Minibinder design against ribosomal protein uS15

An arginine on a helix of uS15, just past a histidine-bearing loop, is the landmark of this site: the starting binder surrounds it with both acidic and hydrophobic side chains. The target is a protein of the bacterial small ribosomal subunit, and the design is a helical minibinder of 92 residues.

Target sequence: MPYTGSKQEAIETLQNHEFDTGSTEVQIGVLTTRIVHLTEHLREHKHDHHSRRGLLKLVGKRGSLLRYLREKNPDRYSQVVTTLELRR

Starting design: DREEEEEFAEELAEFARELIQEVAEEIEELESEDALLELIERIEIAKELIRDEIEEFKAENDEEKVKLFVKLLPELDKLVEKLEEKIEENND

The predicted pose of the binder on its target:
Amino acid sequence: MPYTGSKQEAIETLQNHEFDTGSTEVQIGVLTTRIVHLTEHLREHKHDHHSRRGLLKLVGKRGSLLRYLREKNPDRYSQVVTTLELRR
Amino acid sequence: DREEEEEFAEELAEFARELIQEVAEEIEELESEDALLELIERIEIAKELIRDEIEEFKAENDEEKVKLFVKLLPELDKLVEKLEEKIEENND
């Protein structure tokens, strides 16, 4: 069952980690928020070509940042992935 | 418009092929359910975008692009099945 709480709370936790200002984790959190909103938008506006292109770019960028984080800090990668998925 | 649509189609096909490669390389080493679910999320987004592209190319009567994208869907479905089986194996 998907968690009914707010994805926003989990993402804000990542963003409020003062020791990681401007970090890869913060960017992943911001991208996740944008991906969620854009995915919901496209359910009702499937023929919005600009939004579809935007969604693909955001998902690709987040995947690259996650891969980079996995290579540089596997423990932080695991924490970030777990945090992002707890709300689903 | 047409050049942008063709650029997007190429980007989407490449994105899907990269997902297929990533799953092939990582599925045996990924033990985290959350990491497996993140891969599934990316695959499902790609499938939805591919279905939209198929509709667009059908409307343009571009049968070669339709065939290209239609072939990707079963491959992505198999990836999701493999990832879901991995999640169940890890839970058992």

That arginine is R52. Beside it, L55, L56 and V59 form a hydrophobic strip, and binder helices 1 and 2 lie against this face. Labels like these mean target residues unless marked as the binder's, and mutation positions always refer to the binder. Each variant is built on and compared with the baseline, the best design up to that point. All structures and binding effects here are computed, coming from a model's assessment of the interface and not from measurement.

Variant 1. E to F at position 48 is predicted to be binding-neutral. The glutamate, on helix 2, has no stable partner, while the phenylalanine rests against L42. Elsewhere, binder D52 loses its salt bridge to R52, which may offset the new hydrophobic contact. The baseline stays.

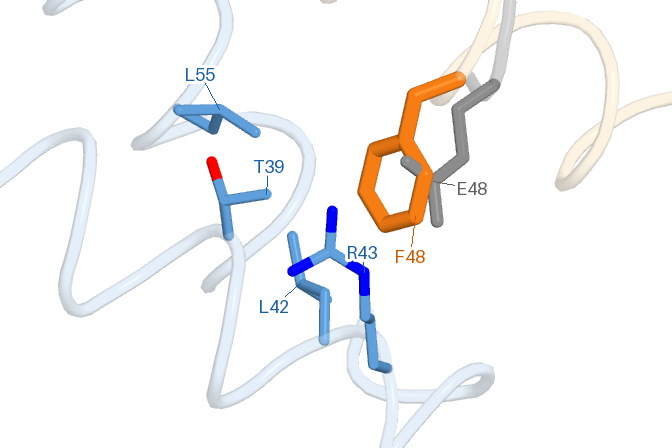
E to F at position 48 near T39, L42, R43 and L55, with the old side chain gray, the new one orange and target residues blue. Only one of the repeated predictions is pictured each time, with dashes for its possible hydrogen bonds; some don't hold up in repeat predictions, and the text doesn't count them.

Variant 2. According to the structural model, E to R at position 11 with L to K at position 49 sharply decreases binding. In the baseline, the helix 1 glutamate pairs with R53 and the helix 2 leucine lies against R52 and L56. The variant cannot be placed reliably. A lysine in a hydrophobic spot beside an arginine is a plausible cause, though this pair alone cannot show it. Both mutations are dropped.

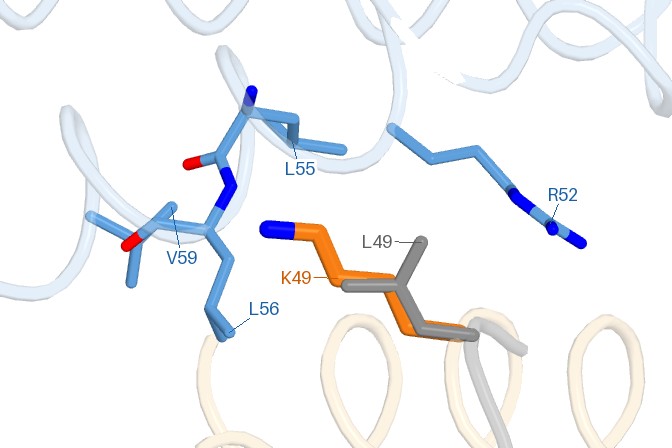
L to K at position 49, laid onto the baseline pose, with R52, L55, L56 and V59.

Variant 3. The changes are F to Q at position 15 and D to I at position 34, and the predicted verdict is strongly destabilizing for binding. The helix 1 phenylalanine covers L56, V59 and G60. The helix 2 aspartate sits against V81 and E85 and hydrogen-bonds to T82. No dependable pose emerges, so either lost hydrophobic cover or the bulk of a branched isoleucine could be responsible. Neither is kept.

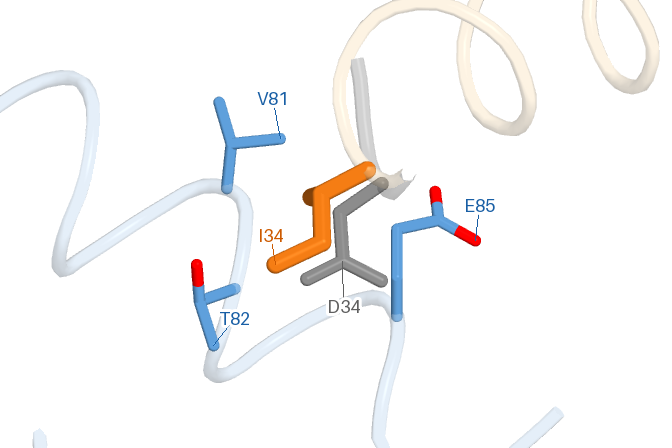
D to I at position 34, laid onto the baseline pose, with V81, T82 and E85.

Variant 4. E to T at position 55 does not move predicted binding. Neither side chain keeps a steady hold on the target from this spot on helix 2, so there is little to gain or lose. Binder E5 picks up a contact with H49, and the baseline is unchanged.

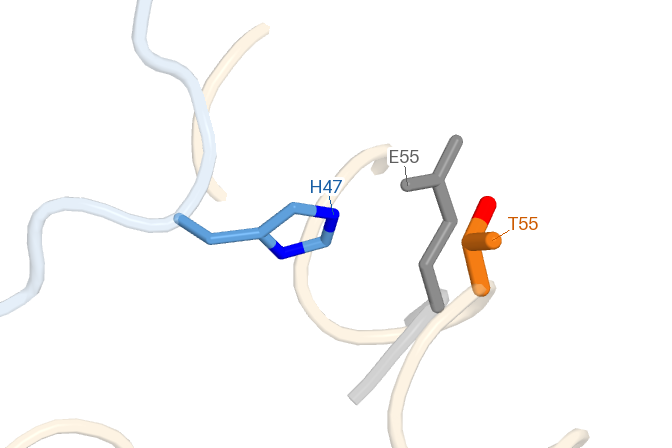
E to T at position 55, shown with H47.

Variant 5. For D to L at position 52, modelled binding to the target improves. The helix 2 aspartate touches R52 and forms a salt bridge with it, whereas the leucine packs against both R52 and K46. Lysine and arginine have long hydrocarbon stems that a leucine can cover, and binder E53 and E56 are already there to balance the charge of R52, which probably makes the trade favorable. This becomes the baseline.

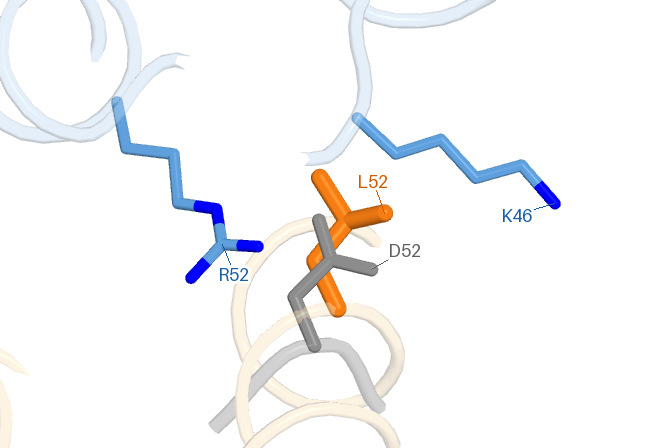
D to L at position 52, shown with K46 and R52.

Variant 6. Here is the prediction for E to P at position 41 with E to W at position 53: binding is far down. These helix 2 glutamates form salt bridges with R62 and R52, respectively, and the model finds no convincing arrangement for the variant. Proline tends to break a helix, and tryptophan puts a large ring where a charge partner was. Either could do the damage, and both are discarded.

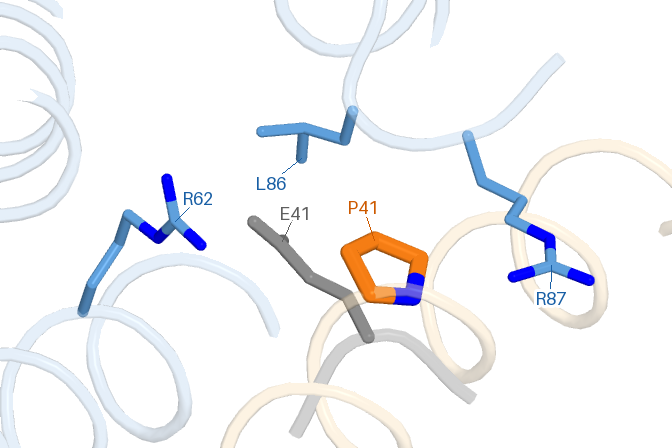
E to P at position 41, laid onto the baseline pose, with R62, L86 and R87.

Variant 7. E to M at position 38 with L to D at position 49 is a large predicted loss for binding. The helix 2 glutamate lies against L66, and the leucine against R52 and L56. Again the complex has no trustworthy pose. Both charged replacements at position 49 accompany a collapse, suggesting a need for a hydrophobic residue there, although each comes with another mutation. The baseline stands.

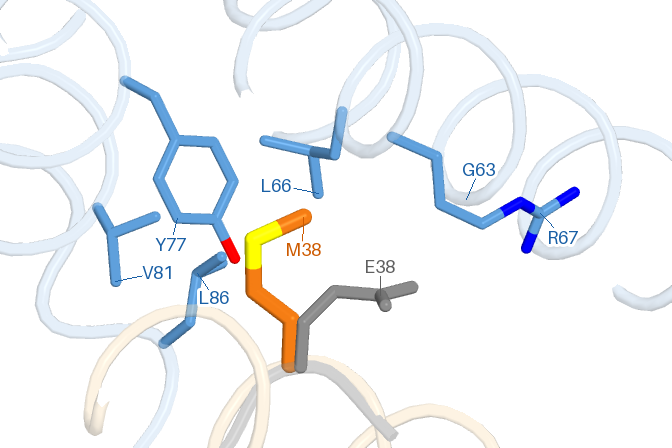
E to M at position 38, laid onto the baseline pose, with L66, R67, Y77 and V81.

Variant 8. According to the structural model, E to D at position 56 increases binding. The helix 2 glutamate hydrogen-bonds to H47, leans on H49 and forms a salt bridge with R52. The aspartate keeps that bridge and hydrogen-bonds to H49. The contacts differ little, but a shorter, less flexible acid may be easier to hold in place here. The mutation is carried forward.

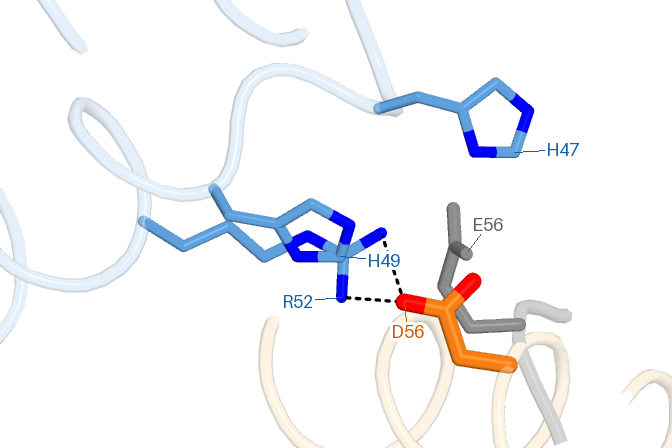
E to D at position 56, shown with H47, H49 and R52.

Variant 9. The changes are E to R at position 11 and E to F at position 48, and the predicted verdict is stabilizing for binding. Position 11 gives up its salt bridge to R53 and only grazes L56, while binder E4 trades a backbone hydrogen bond to R53 for a salt bridge. The phenylalanine, replacing a glutamate with no steady partner, packs against L42 and R43. Binder L49 gains L55, and binder F15 slips off G60.

The phenylalanine alone was neutral on an earlier baseline, so the gain cannot be assigned to either mutation. The tolerated arginine does point toward the lysine as the problem in variant 2. Both mutations enter the baseline.

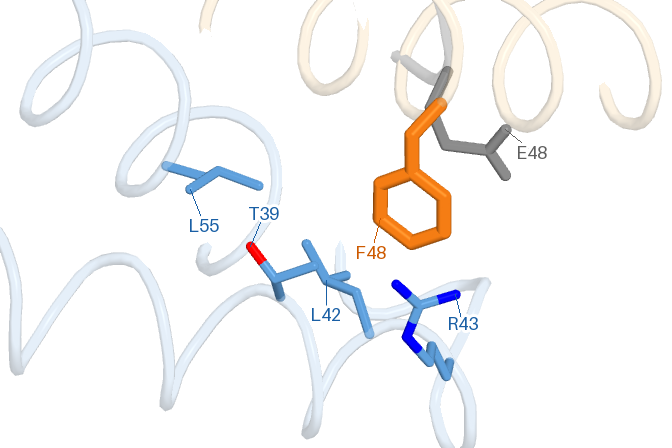
E to F at position 48, shown with T39, L42, R43 and L55.

Variant 10. F to S at position 8 impairs predicted binding. The helix 1 ring spans R52, R53 and L56, but the small serine reaches only R53. New hydrogen bonds, from binder D56 to H49 and a backbone one between binder L52 and R52, apparently do not repay the lost packing. The phenylalanine stays.

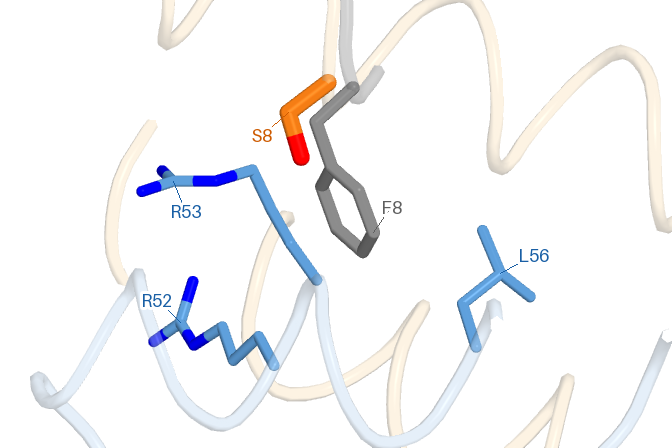
F to S at position 8, shown with R52, R53 and L56.

Variant 11. With D to A at position 34 and E to S at position 41, modelled engagement of the target improves. The aspartate touches V81 and hydrogen-bonds to T82, while the alanine nestles against Y77, S78 and V81. The serine exchanges the glutamate's salt bridge with R62 for contact with L86, and binder F48 gains T39. Smaller side chains may let helix 2 settle closer, though their separate shares are unknown. This pair makes the new baseline.

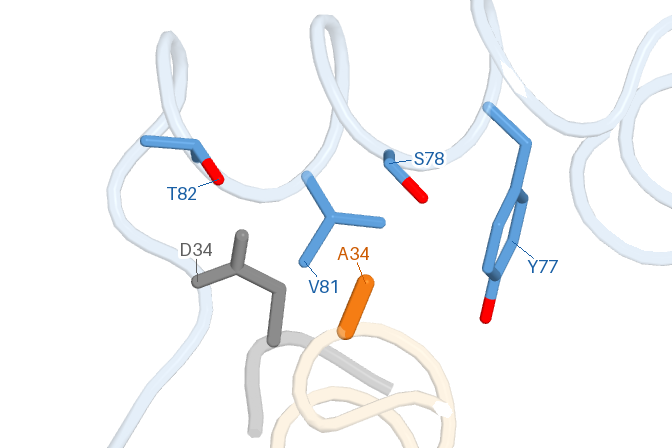
D to A at position 34, shown with Y77, S78, V81 and T82.

Variant 12. Here is the prediction for F to W at position 8 with D to Q at position 56: binding is down. Tryptophan covers the same R52, R53 and L56 as phenylalanine. Glutamine touches H49 and hydrogen-bonds to it and to R52, but lacks the aspartate's salt bridge and its hydrogen bond to H47. The larger ring may fit less well, or the altered polar network may cost something; the contacts do not decide it. Neither is kept.

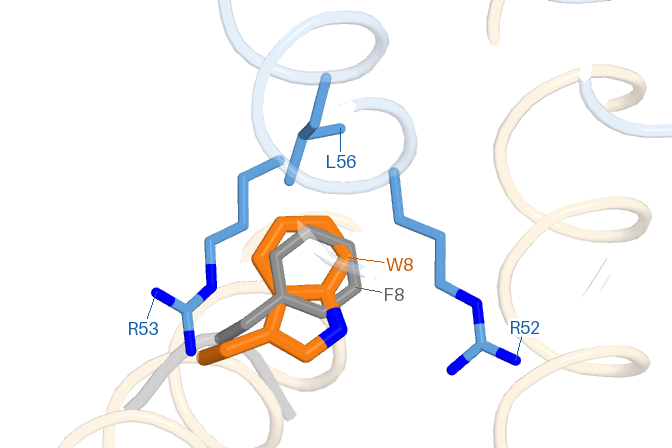
F to W at position 8, shown with R52, R53 and L56.

Variant 13. A to V at position 35 with L to D at position 37 is binding-neutral in the model. On helix 2, the alanine only brushes R70 and Y77, and the leucine only brushes L86. The valine packs against Y77, the aspartate forms a salt bridge with R87, and binder S41 hydrogen-bonds to the L86 backbone. These additions at the edge of the site bring no clear benefit, and the baseline holds.

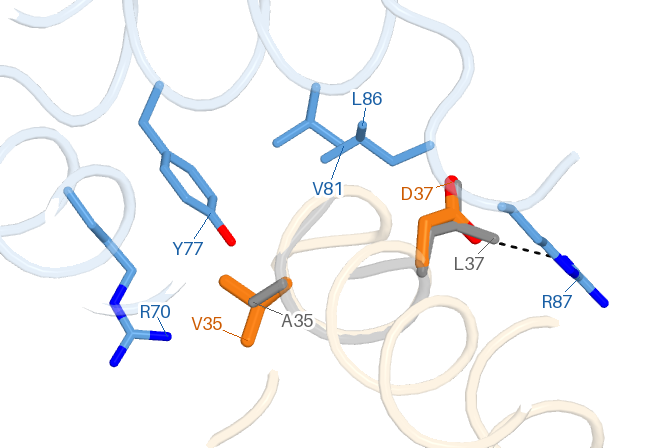
A to V at position 35 and L to D at position 37, shown with R70, Y77, L86 and R87.

Variant 14. According to the structural model, E to N at position 18 with L to I at position 30 leaves binding essentially unaffected. Position 18, on helix 1, has no lasting target contact with either residue. Position 30, in a loop, loses only a glancing touch on R70. Both appear peripheral, and neither mutation is adopted.

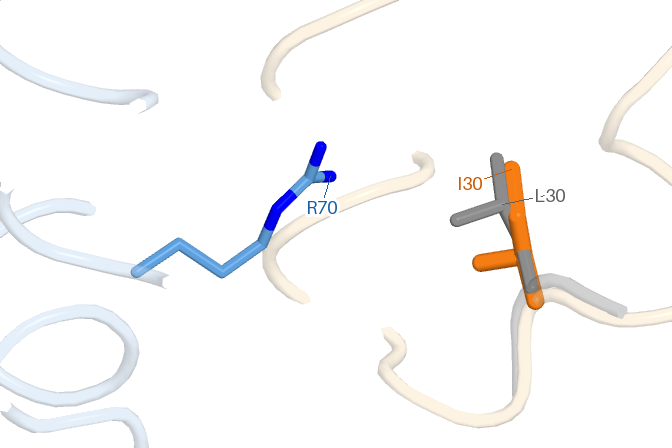
L to I at position 30, shown with R70.

Variant 15. The changes are E to R at position 55 and D to H at position 56, and the predicted verdict is neutral for binding. The glutamate, which in this baseline forms a salt bridge with K46, gives way to an arginine that merely rests against it. The histidine hardly reaches R52 and lacks the aspartate's salt bridge and hydrogen bonds to H47 and H49. The contacts do not explain why this costs so little, but it suggests that lost charge alone does not account for variant 12. The baseline is retained.

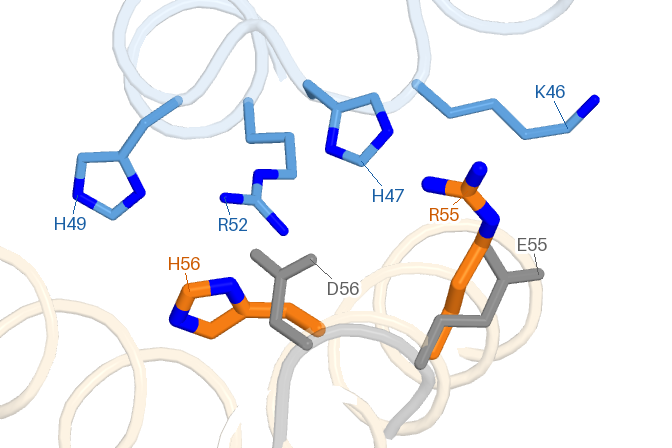
E to R at position 55 and D to H at position 56, shown with K46, H47, H49 and R52.

Variant 16. A to V at position 35, now alone, makes no clear difference to predicted binding. Valine firms up the alanine's light touch on R70 and Y77, and binder S41 again hydrogen-bonds to the L86 backbone. There seems to be room for the larger residue but little reward, so alanine stays.

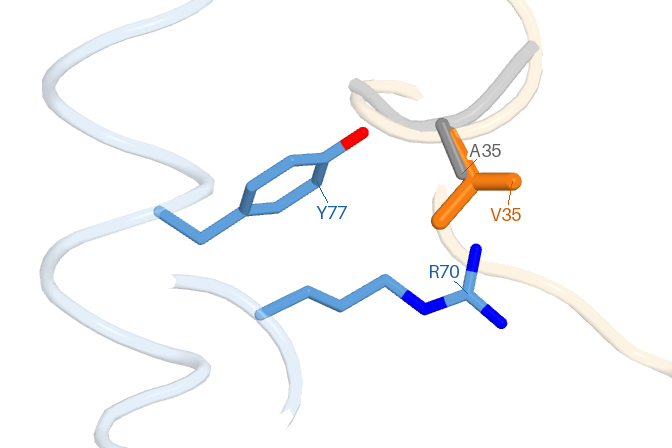
A to V at position 35, shown with R70 and Y77.

Variant 17. With L to D at position 37 alone, modelled engagement is comparable to the baseline. The aspartate replaces a faint contact with L86 by packing and a salt bridge with R87. That arginine is in the target's terminal loop, where mobility and exposure to water may limit the value of an ion pair. The leucine is kept.

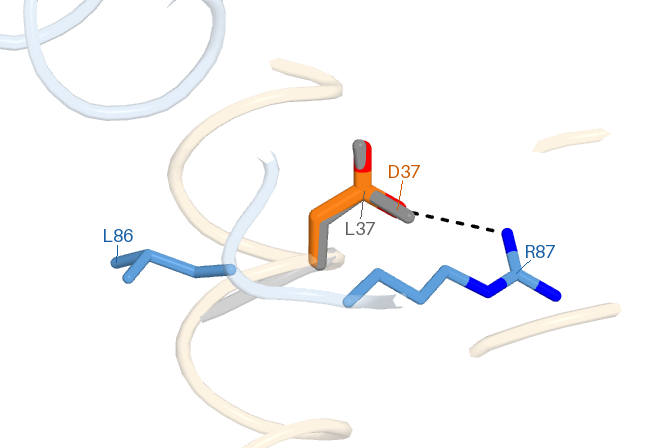
L to D at position 37, shown with L86 and R87.

Variant 18. Here is the prediction for A to Q at position 34 with F to Y at position 48: binding is down. Glutamine keeps S78 and V81 but loses the alanine's contact with Y77. Tyrosine keeps L42 and hydrogen-bonds to the R43 backbone, but gives up the phenylalanine's packing on T39, R43 and L55. Binder L52 also comes off L42. Both larger, more polar residues seem to fit less snugly, and either may account for the loss. Both are dropped.

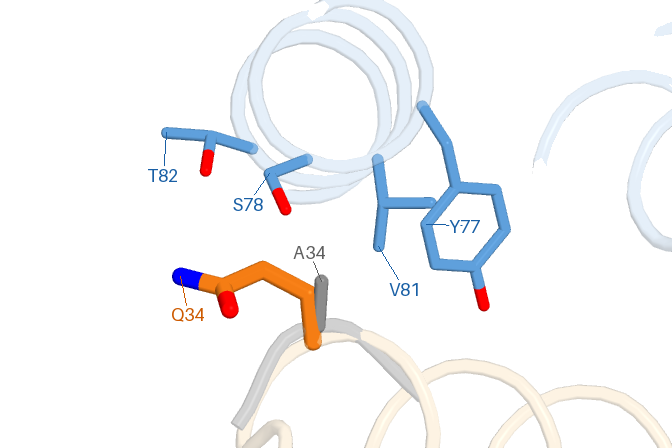
A to Q at position 34, shown with Y77, S78, V81 and T82.

Variant 19. I to F at position 45 is predicted to be binding-neutral. The helix 2 isoleucine packs against L55 and V59, and the ring keeps both while extending to I35. Binder L37 gains R87 and binder L52 gains a backbone hydrogen bond with R52, but binder R42 leaves V59. The changes may roughly cancel, and the baseline stays.

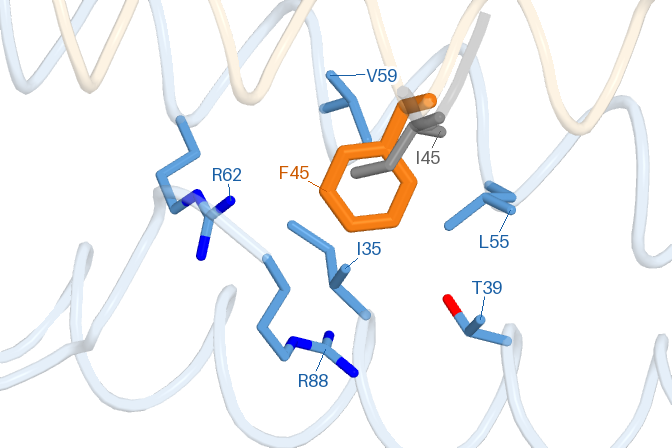
I to F at position 45, shown with I35, L55, V59 and R62.

The best design overall is variant 11, which is predicted to bind far better than the start and has a confidently modelled interface. It carries E to R at position 11, D to A at 34, E to S at 41, E to F at 48, D to L at 52 and E to D at 56.

Final design: DREEEEEFAERLAEFARELIQEVAEEIEELESEAALLELISRIEIAKFLIRLEIEDFKAENDEEKVKLFVKLLPELDKLVEKLEEKIEENND

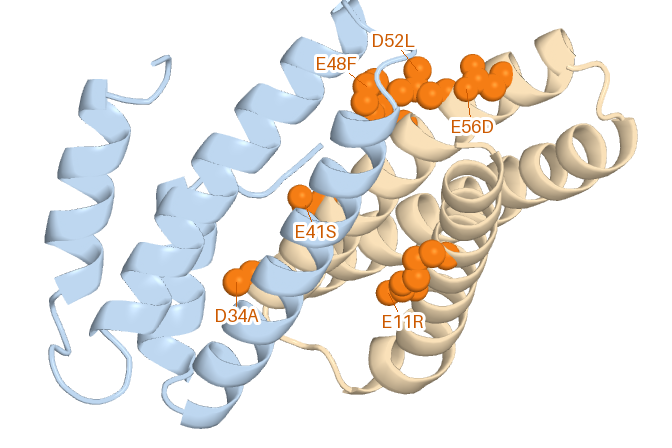
The whole final complex, with the target pale blue, the binder pale orange and the side chains that differ from the start as orange spheres.

The predictions favor a continuous hydrophobic face for this target. On helix 1, binder F8, L12 and F15 cover L56, with the ring at position 8 also lying across R52 and R53. On helix 2, binder I45 and L49 cover the strip from R52 to V59, though phenylalanine does about as well at position 45. Binder F48 and L52 extend the packing to L42 and the stems of R43 and K46. Toward Y77, V81 and L86, the model prefers small residues, with alanine at position 34 and serine at 41 favored as a pair.

Acids suit the basic rim: binder E53 and D56 pair with R52, E4 with R53, E55 with K46, and E84 on helix 3 with R88. Aspartate is predicted to outperform glutamate at position 56, yet individual salt bridges are often dispensable, and adding one to R87 brings no clear gain.

The predictions argue most directly against serine in place of the ring at position 8. On the weaker evidence of paired mutations, they also disfavor charge at position 49, a polar residue at 15, bulk at 34, tyrosine at 48 and proline within helix 2.